# Reshaping a nanobody against a response regulator domain

The target is a response regulatory domain-containing protein from unclassified Candidatus Aminicenantes, and the binder is a 124-residue nanobody.

Target sequence: MKFKILIVEDESIVALDIASLVKEMGYEVCGLVYSGEEALKVAERTSPDIVLLDIGLPGEVDGLTVAEQLKEKHQVAIVFLTGYTDETIETRLRSLQPLGILTKPVDDIAMKEILTKYNQAKK

Starting nanobody: EVQLVESGGGLVRAGGSLRLSCAASLRSDLLDLVTIGWFRQDPGKEREFVAAIRWSDGSTSYPDSVKGRFTISKDNARNAVYLQMNNLKPEDTAVYYCAVDASGGFDPERFGYWGQGTQVTVSS

A model of the two together, with the target as the first chain:
């Protein structure tokens, strides 16, 4: 019944703050993971509807590659989280047709607007 | 905001017992996502994993160095985690830290937020 959100964020406090916000909006959090490798594994097990994906993840696999693989294997909507915005990065992110792009720190109102669009599109 | 507040440290004779508390200022529905653990550190050394408990199912993990002597537990009503330390030895002397793993695992390297610590001193 509830749509499922996977949160991919390596800062624990940020991840928990985001989890609190989306649970208040009526979403289920099906995972909190720190890396793109874990995101791919958890997505396989939990089949999330939405992935909130930090593009600045540590590790060998960057956030754009993770997003491509998630969309290729799953029917997921992606919201990118970024620590900064510039035209080159934003253009690359938008080429993947995300549900939205948010700058950190995440604005509650902006997140609610993006997720409301998702709810409306599915109804 | 997450806050972890440790308490219950102090001076105790070898063979004695102490109970440490970690109060977590997390909503109870967020606690179901996390593992809370205890670590300890001597000056100049890396932090050593001591115990952890996954909030959702109550499963626990301990290294061999404390197994059978230390017990981690949780209190759902107080959003708190306890470390019962029995048969204390001088080598258990350290600053003890409470920490959170937001992914809910038991990998010591994934604990990403830490309290300020509480001193435990075991005298002979």

All structures and outcomes here are computed predictions, not laboratory measurements. Numbering is sequential along each chain, and residues belong to the binder unless assigned to the target.

The starting design lies against a target helix and its neighbouring strand and loops. In CDR1, Arg27 hydrogen-bonds to target Ser20 and forms a salt bridge with target Glu24. Asp29 rests against target Lys23, Leu30 against target Ala19 and Ser20, and Leu33 against target Val29 and Leu32.

In CDR3, Asp101 and the backbones of Ala102 and Arg110 hydrogen-bond to target Tyr34. Ala102 also nestles among target Ser12, Leu16 and Leu32, while Arg110 pairs with target Glu38. Tyr113 and framework Val2 cover target Ile13.

Each variant is compared with the parent sequence, the best design up to that point.

## Ala102Phe and Tyr113Ile

When Ala102Phe and Tyr113Ile are introduced, predicted binding weakens. The variant has no reliable placement on the target. A phenyl ring may crowd the space Ala102 occupies, although the changed cover over target Ile13 could also be responsible.

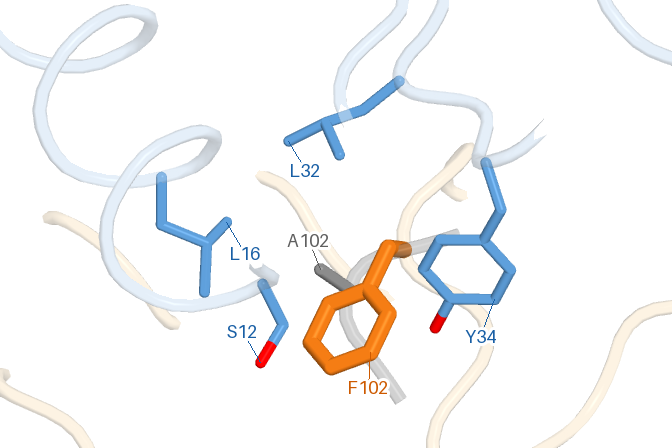
Ala102Phe beside target Ser12, Leu16, Leu32 and Tyr34, with the old side chain gray, the new one orange and target residues blue. The close-ups each come from a single predicted structure, whose polar contacts are dashed; some don't hold up in repeat predictions, and the text doesn't count them.

## Val34Leu, Asp101Ala and Ala102Pro

The combination of Val34Leu, Asp101Ala and Ala102Pro is predicted to be roughly neutral for affinity. Val34 only grazes target Leu16 in the parent sequence, whereas the other two replacements alter residues that bond to target Tyr34. The new pose is too uncertain to show whether their effects cancel.

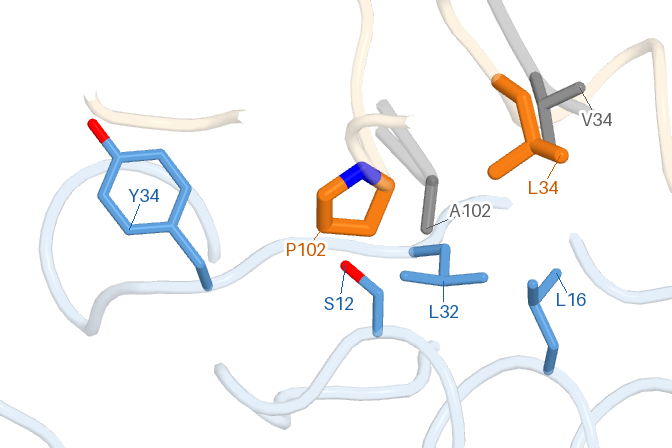
Ala102Pro and Val34Leu with target Ser12, Leu16, Leu32 and Tyr34.

## Leu33Tyr and Asp101Asn

Leu33Tyr and Asp101Asn yield a binder expected to grip less firmly. Tyrosine brings a larger, more polar group to target Val29 and Leu32, and asparagine removes a charge beside target Tyr34. Without a dependable pose, neither can be singled out.

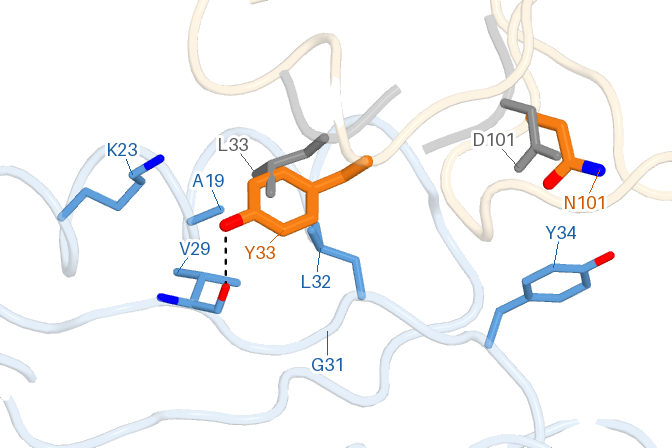
Leu33Tyr and Asp101Asn among target Ala19, Lys23, Val29, Leu32 and Tyr34.

## Leu26Lys and Ser103Leu

Carrying Leu26Lys and Ser103Leu, the binder forms a weaker predicted interaction. Leu26 only brushes target Leu16, as Ser103 does target Leu32 and Tyr34. Added charge or bulk may fit poorly at these margins, but the variant's position is unresolved.

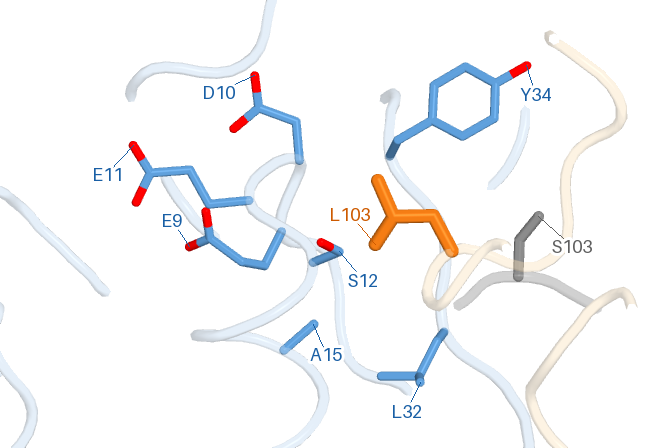
Ser103Leu near target Ser12, Leu32 and Tyr34.

## Asp101Ala

The Asp101Ala variant is predicted to bind more strongly and becomes the parent sequence. The hydrogen bond to target Tyr34 disappears, as does the salt bridge from Arg110 to target Glu38, and Ala101 only skims target Ser12.

Lost bonds do not explain a gain. One possibility is that stripping water from the aspartate costs more than its hydrogen bond repays.

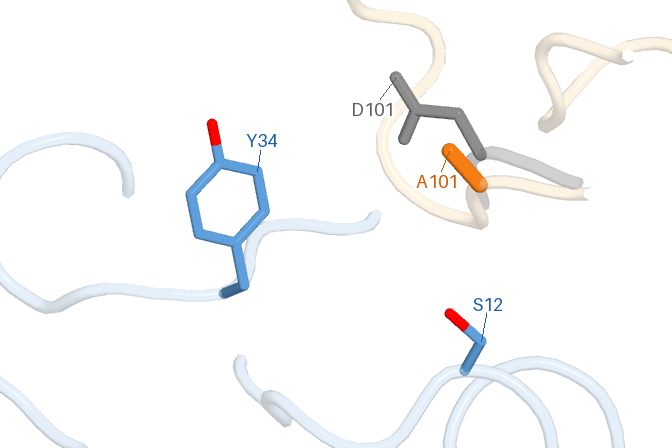
Asp101Ala with target Ser12 and Tyr34.

## Arg27His and Leu30Lys

With Arg27His and Leu30Lys, predicted binding falls sharply, and no clear pose emerges. Histidine is shorter than arginine and mostly uncharged, so it may fail to pair with target Glu24. Lysine puts a positive charge where Leu30 lies against target Ala19, Ser20 and the likewise positive Lys23.

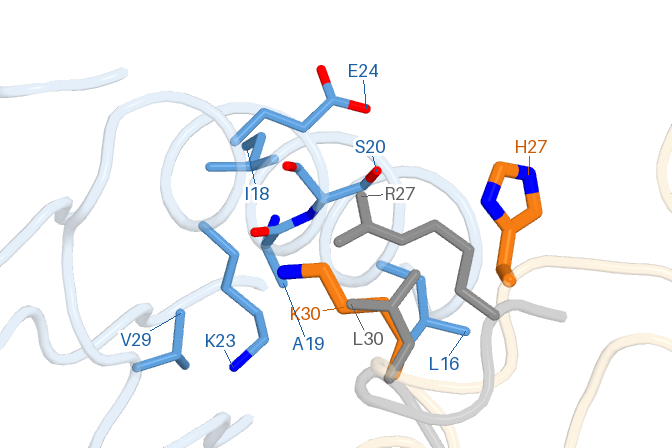
Leu30Lys and Arg27His laid onto the earlier design's pose, near target Ala19, Ser20, Lys23 and Glu24.

## Tyr113Trp

Tyr113Trp is computed to reduce affinity. Tyr113 rests on target Ile13, and the variant cannot be placed with confidence. The larger ring may be hard to accommodate with the rest of this parent sequence unchanged.

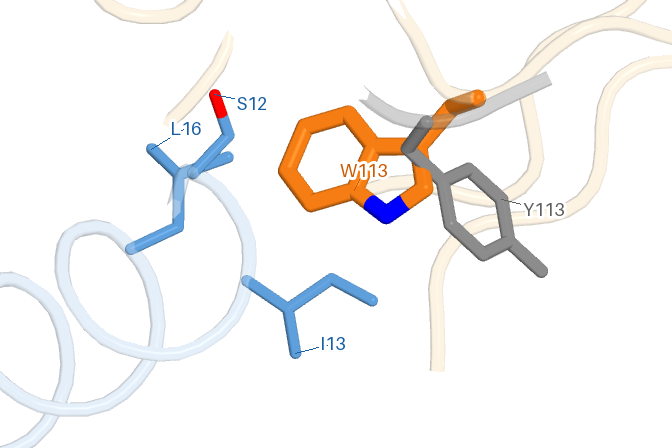
Tyr113Trp beside target Ser12, Ile13 and Leu16.

## Arg27Lys, Ser103Gly and Tyr113Trp

Arg27Lys, Ser103Gly and Tyr113Trp give a binder predicted to grip about as firmly as the parent sequence, which is retained. Trp113 now spreads across target Ser12, Ile13 and Leu16, while Val2 leaves target Ile13. Lys27 keeps the salt bridge to target Glu24 but not the bond to target Ser20. Gly103 gives up serine's contact with target Tyr34 and grazes target Leu32. The effect of tryptophan thus appears to depend on the accompanying replacements.

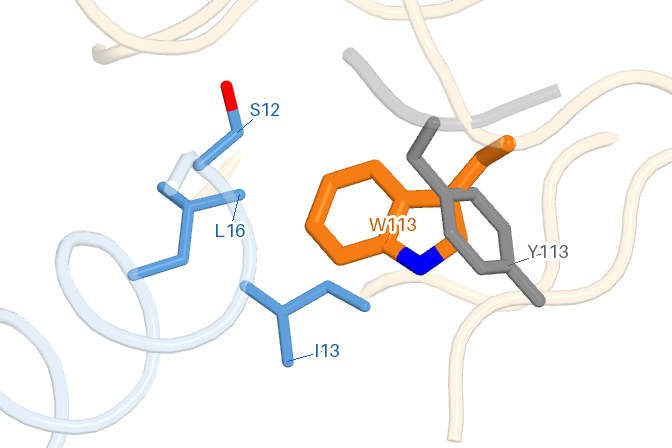
Tyr113Trp with target Ser12, Ile13 and Leu16.

## Arg27Asn, Val34Met and Tyr113Met

Carrying Arg27Asn, Val34Met and Tyr113Met, the binder has a much weaker predicted interaction and no settled pose. Asparagine cannot form the salt bridge to target Glu24. The flexible methionines also replace more rigid side chains against target Leu16 and Ile13, so the loss may have several causes.

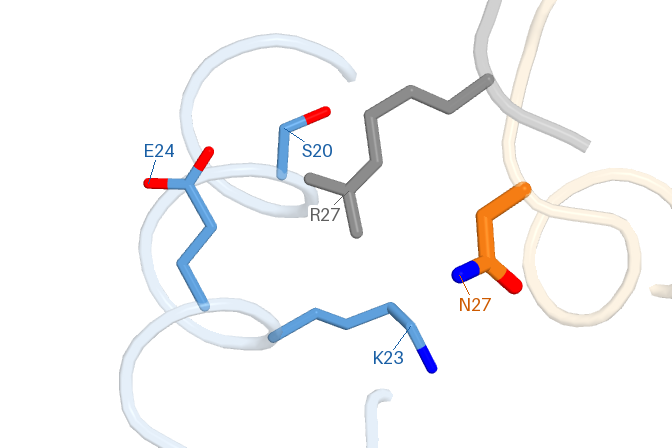
Arg27Asn near target Ser20, Lys23 and Glu24.

## Ala102Val, Ser103Gly and Tyr113Trp

The variant with Ala102Val, Ser103Gly and Tyr113Trp is expected to bind more strongly, and all three are carried forward. In the parent sequence, Ala102 now meets only target Ser12 and Leu16. Val102 adds target Leu32 and a backbone hydrogen bond to target Tyr34.

Trp113 again spans target Ser12, Ile13 and Leu16, while Val2 and Val34 lose their contacts. Glycine may let the loop adjust around the larger side chains, though the gain belongs to the combination.

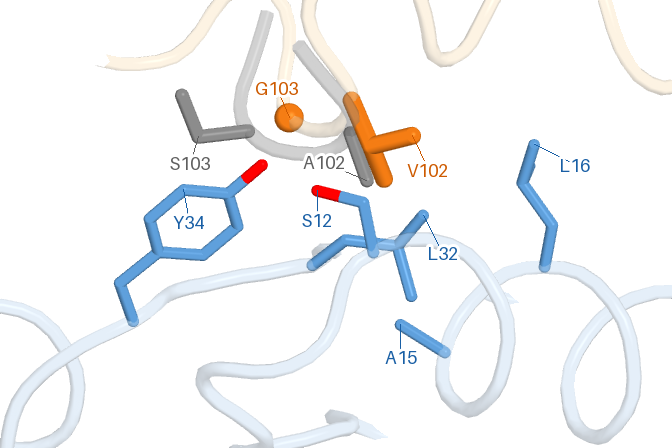
Ala102Val and Ser103Gly among target Ser12, Leu16, Leu32 and Tyr34.

## Arg27Phe, Asp29Ile and Arg110Lys

Introducing Arg27Phe, Asp29Ile and Arg110Lys greatly weakens predicted binding and leaves the pose uncertain. The first two remove charges facing the oppositely charged target Glu24 and Lys23, a plausible cost. Lysine also lacks the flat guanidinium group of Arg110, a residue that lies against target Tyr34.

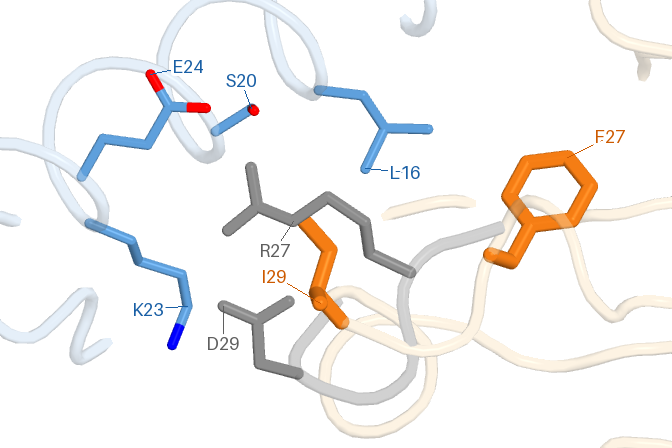
Arg27Phe and Asp29Ile laid onto the earlier design's pose, near target Ser20, Lys23 and Glu24.

## Arg27Lys, Leu31Phe and Gly112Ala

Together, Arg27Lys, Leu31Phe and Gly112Ala enhance predicted affinity and enter the parent sequence. Lys27 preserves both of arginine's links, to target Ser20 and Glu24. Position 31 makes no lasting contact before or after, and the new methyl at 112 just reaches target Ser12. Leu30 gains target Leu16 and Leu33 gains target Lys23, suggesting that CDR1 seats more closely.

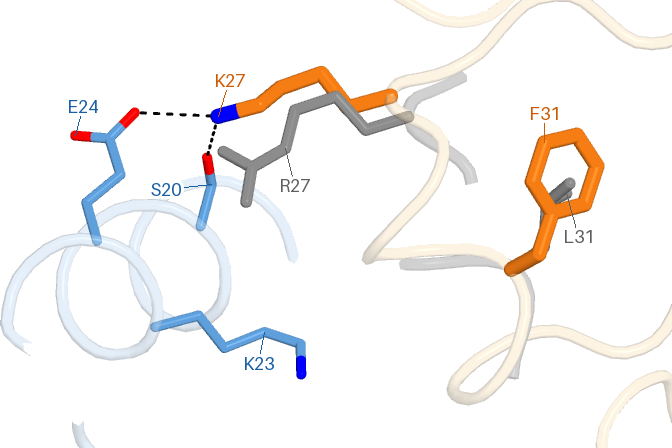
Arg27Lys and Leu31Phe with target Ser20, Lys23 and Glu24.

## Val102Ala and Phe106Trp

Val102Ala and Phe106Trp yield a firmer predicted grip, and both are kept. The restored alanine loses target Leu16 but still meets target Ser12 and Leu32. Its backbone and that of Arg110 now hydrogen-bond to target Ser12, while Asp29 and Val34 regain target Lys23 and Leu16. The smaller residue may allow a closer approach, or Trp106, which like Phe106 makes no stable contact, may shape the loop indirectly.

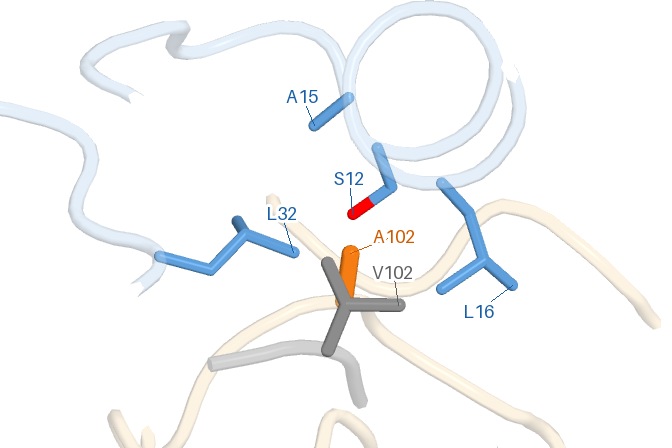
Val102Ala beside target Ser12, Ala15, Leu16 and Leu32.

## Leu30Arg and Leu33Met

Carrying Leu30Arg and Leu33Met, the binder is modelled to interact far more weakly, with no trustworthy pose. Leu30 lies across target Leu16, Ser20 and Lys23, where a positive charge seems unsuitable, as it may be in the Leu30Lys variant. Changing the contact between Leu33 and target Val29 could also contribute.

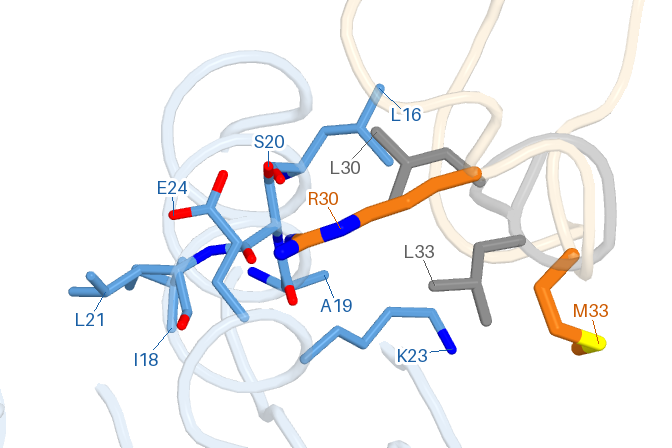
Leu30Arg and Leu33Met laid onto the earlier design's pose, near target Leu16, Ala19, Ser20 and Lys23.

## Asp107Leu

The Asp107Leu variant is predicted to bind about as strongly and is not adopted. Neither side chain holds a steady contact with the target, which probably explains why so large a chemical change matters so little.

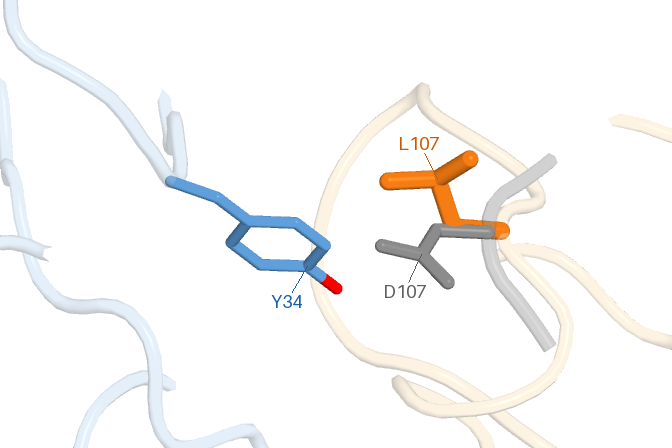
Asp107Leu shown with target Tyr34.

## Leu30Tyr and Gly103Glu

When Leu30Tyr and Gly103Glu are introduced, predicted binding drops steeply, and the placement becomes unreliable. Tyrosine may be too bulky for leucine's place on the target helix. Glutamate both restricts the glycine backbone and adds charge near the nonpolar target Leu32.

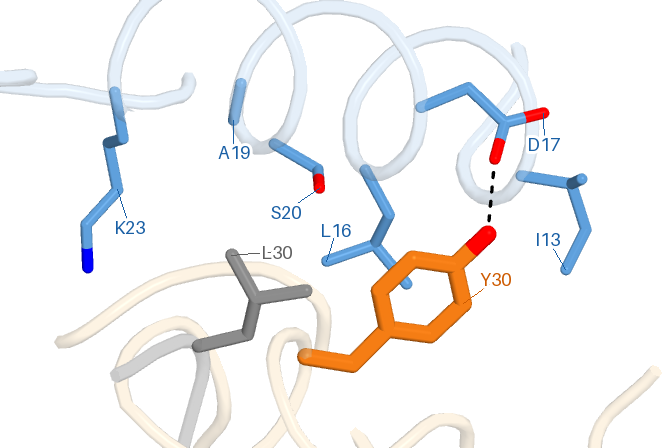
Leu30Tyr near target Leu16, Ala19, Ser20 and Lys23.

## Ala112Asn and Trp113Ala

Ala112Asn with Trp113Ala is computed to reduce affinity greatly. Asn112 trades alanine's contact with target Ile13 for hydrogen bonds to target Asp10 and Ser12. Ala113 keeps only target Ile13 from the patch tryptophan covers, and Leu30 loses target Leu16. The new polar bonds apparently cannot repay the lost nonpolar packing.

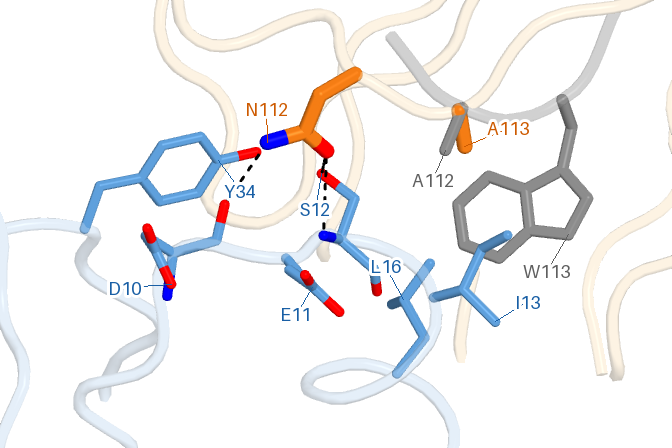
Ala112Asn and Trp113Ala with target Asp10, Ser12, Ile13 and Leu16.

## Asp29Glu and Arg110Gly

Asp29Glu and Arg110Gly produce a much looser predicted grip. Glu29 still lies against target Lys23. Gly110 makes backbone bonds to target Ser12 and Tyr34, but loses arginine's bonds to the backbone of target Glu9 and Asp10 and its packing against target Asp10 and Tyr34. Ala102 also leaves target Leu32. The missing arginine is the likelier cause, although it is not tested alone.

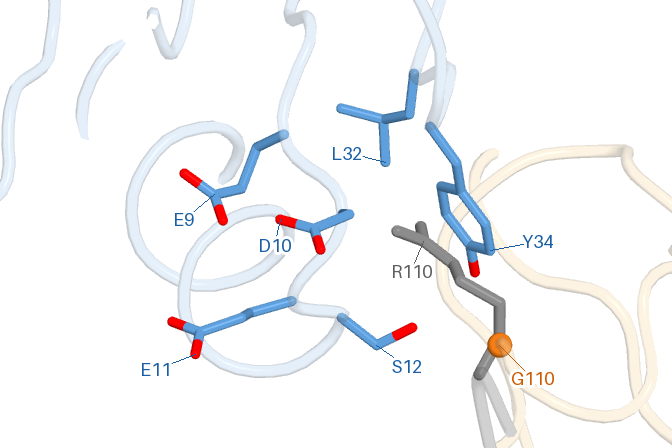
Arg110Gly among target Glu9, Asp10, Ser12 and Tyr34.

## The resulting design

The best design overall is the Val102Ala and Phe106Trp variant. It has a confidently modelled interface and far better predicted binding than the starting design. Its net replacements are Arg27Lys, Leu31Phe, Asp101Ala, Ser103Gly, Phe106Trp, Gly112Ala and Tyr113Trp.

Final nanobody: EVQLVESGGGLVRAGGSLRLSCAASLKSDLFDLVTIGWFRQDPGKEREFVAAIRWSDGSTSYPDSVKGRFTISKDNARNAVYLQMNNLKPEDTAVYYCAVAAGGGWDPERFAWWGQGTQVTVSS

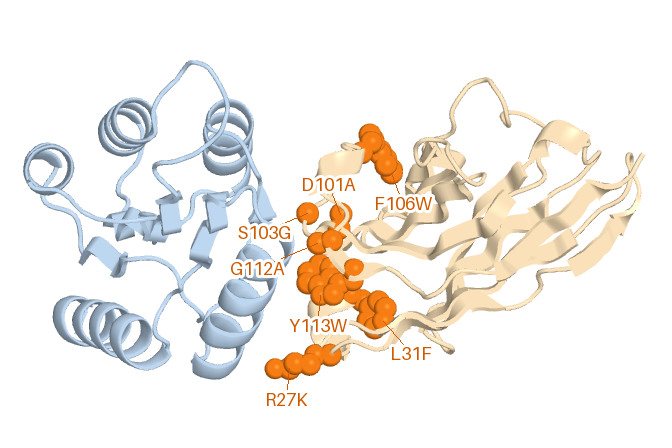
The whole final complex, with the target pale blue, the binder pale orange and side chains that differ from the start as orange spheres.

## What this target wants

In CDR1, the predictions favor lysine or arginine at 27 for target Ser20 and Glu24, and aspartate at 29 beside target Lys23. Leu30, Leu33 and Val34 supply aliphatic packing against the target's helix and Val29.

In CDR3, they favor small residues at 101 to 103, with Ala102 against target Ser12 and Leu32, and arginine at 110 for target Glu9, Asp10 and Tyr34. Ala112 and Trp113 cover the patch around target Ile13, although tryptophan is favored only in combination.

The predictions argue against losing the positive charge at 27, placing charged or aromatic residues at 30, adding large side chains at 102 or 103, and stripping away those at 110 or 113. These cautions come from combined replacements, so they are less certain than the isolated predicted benefit of alanine over aspartate at 101.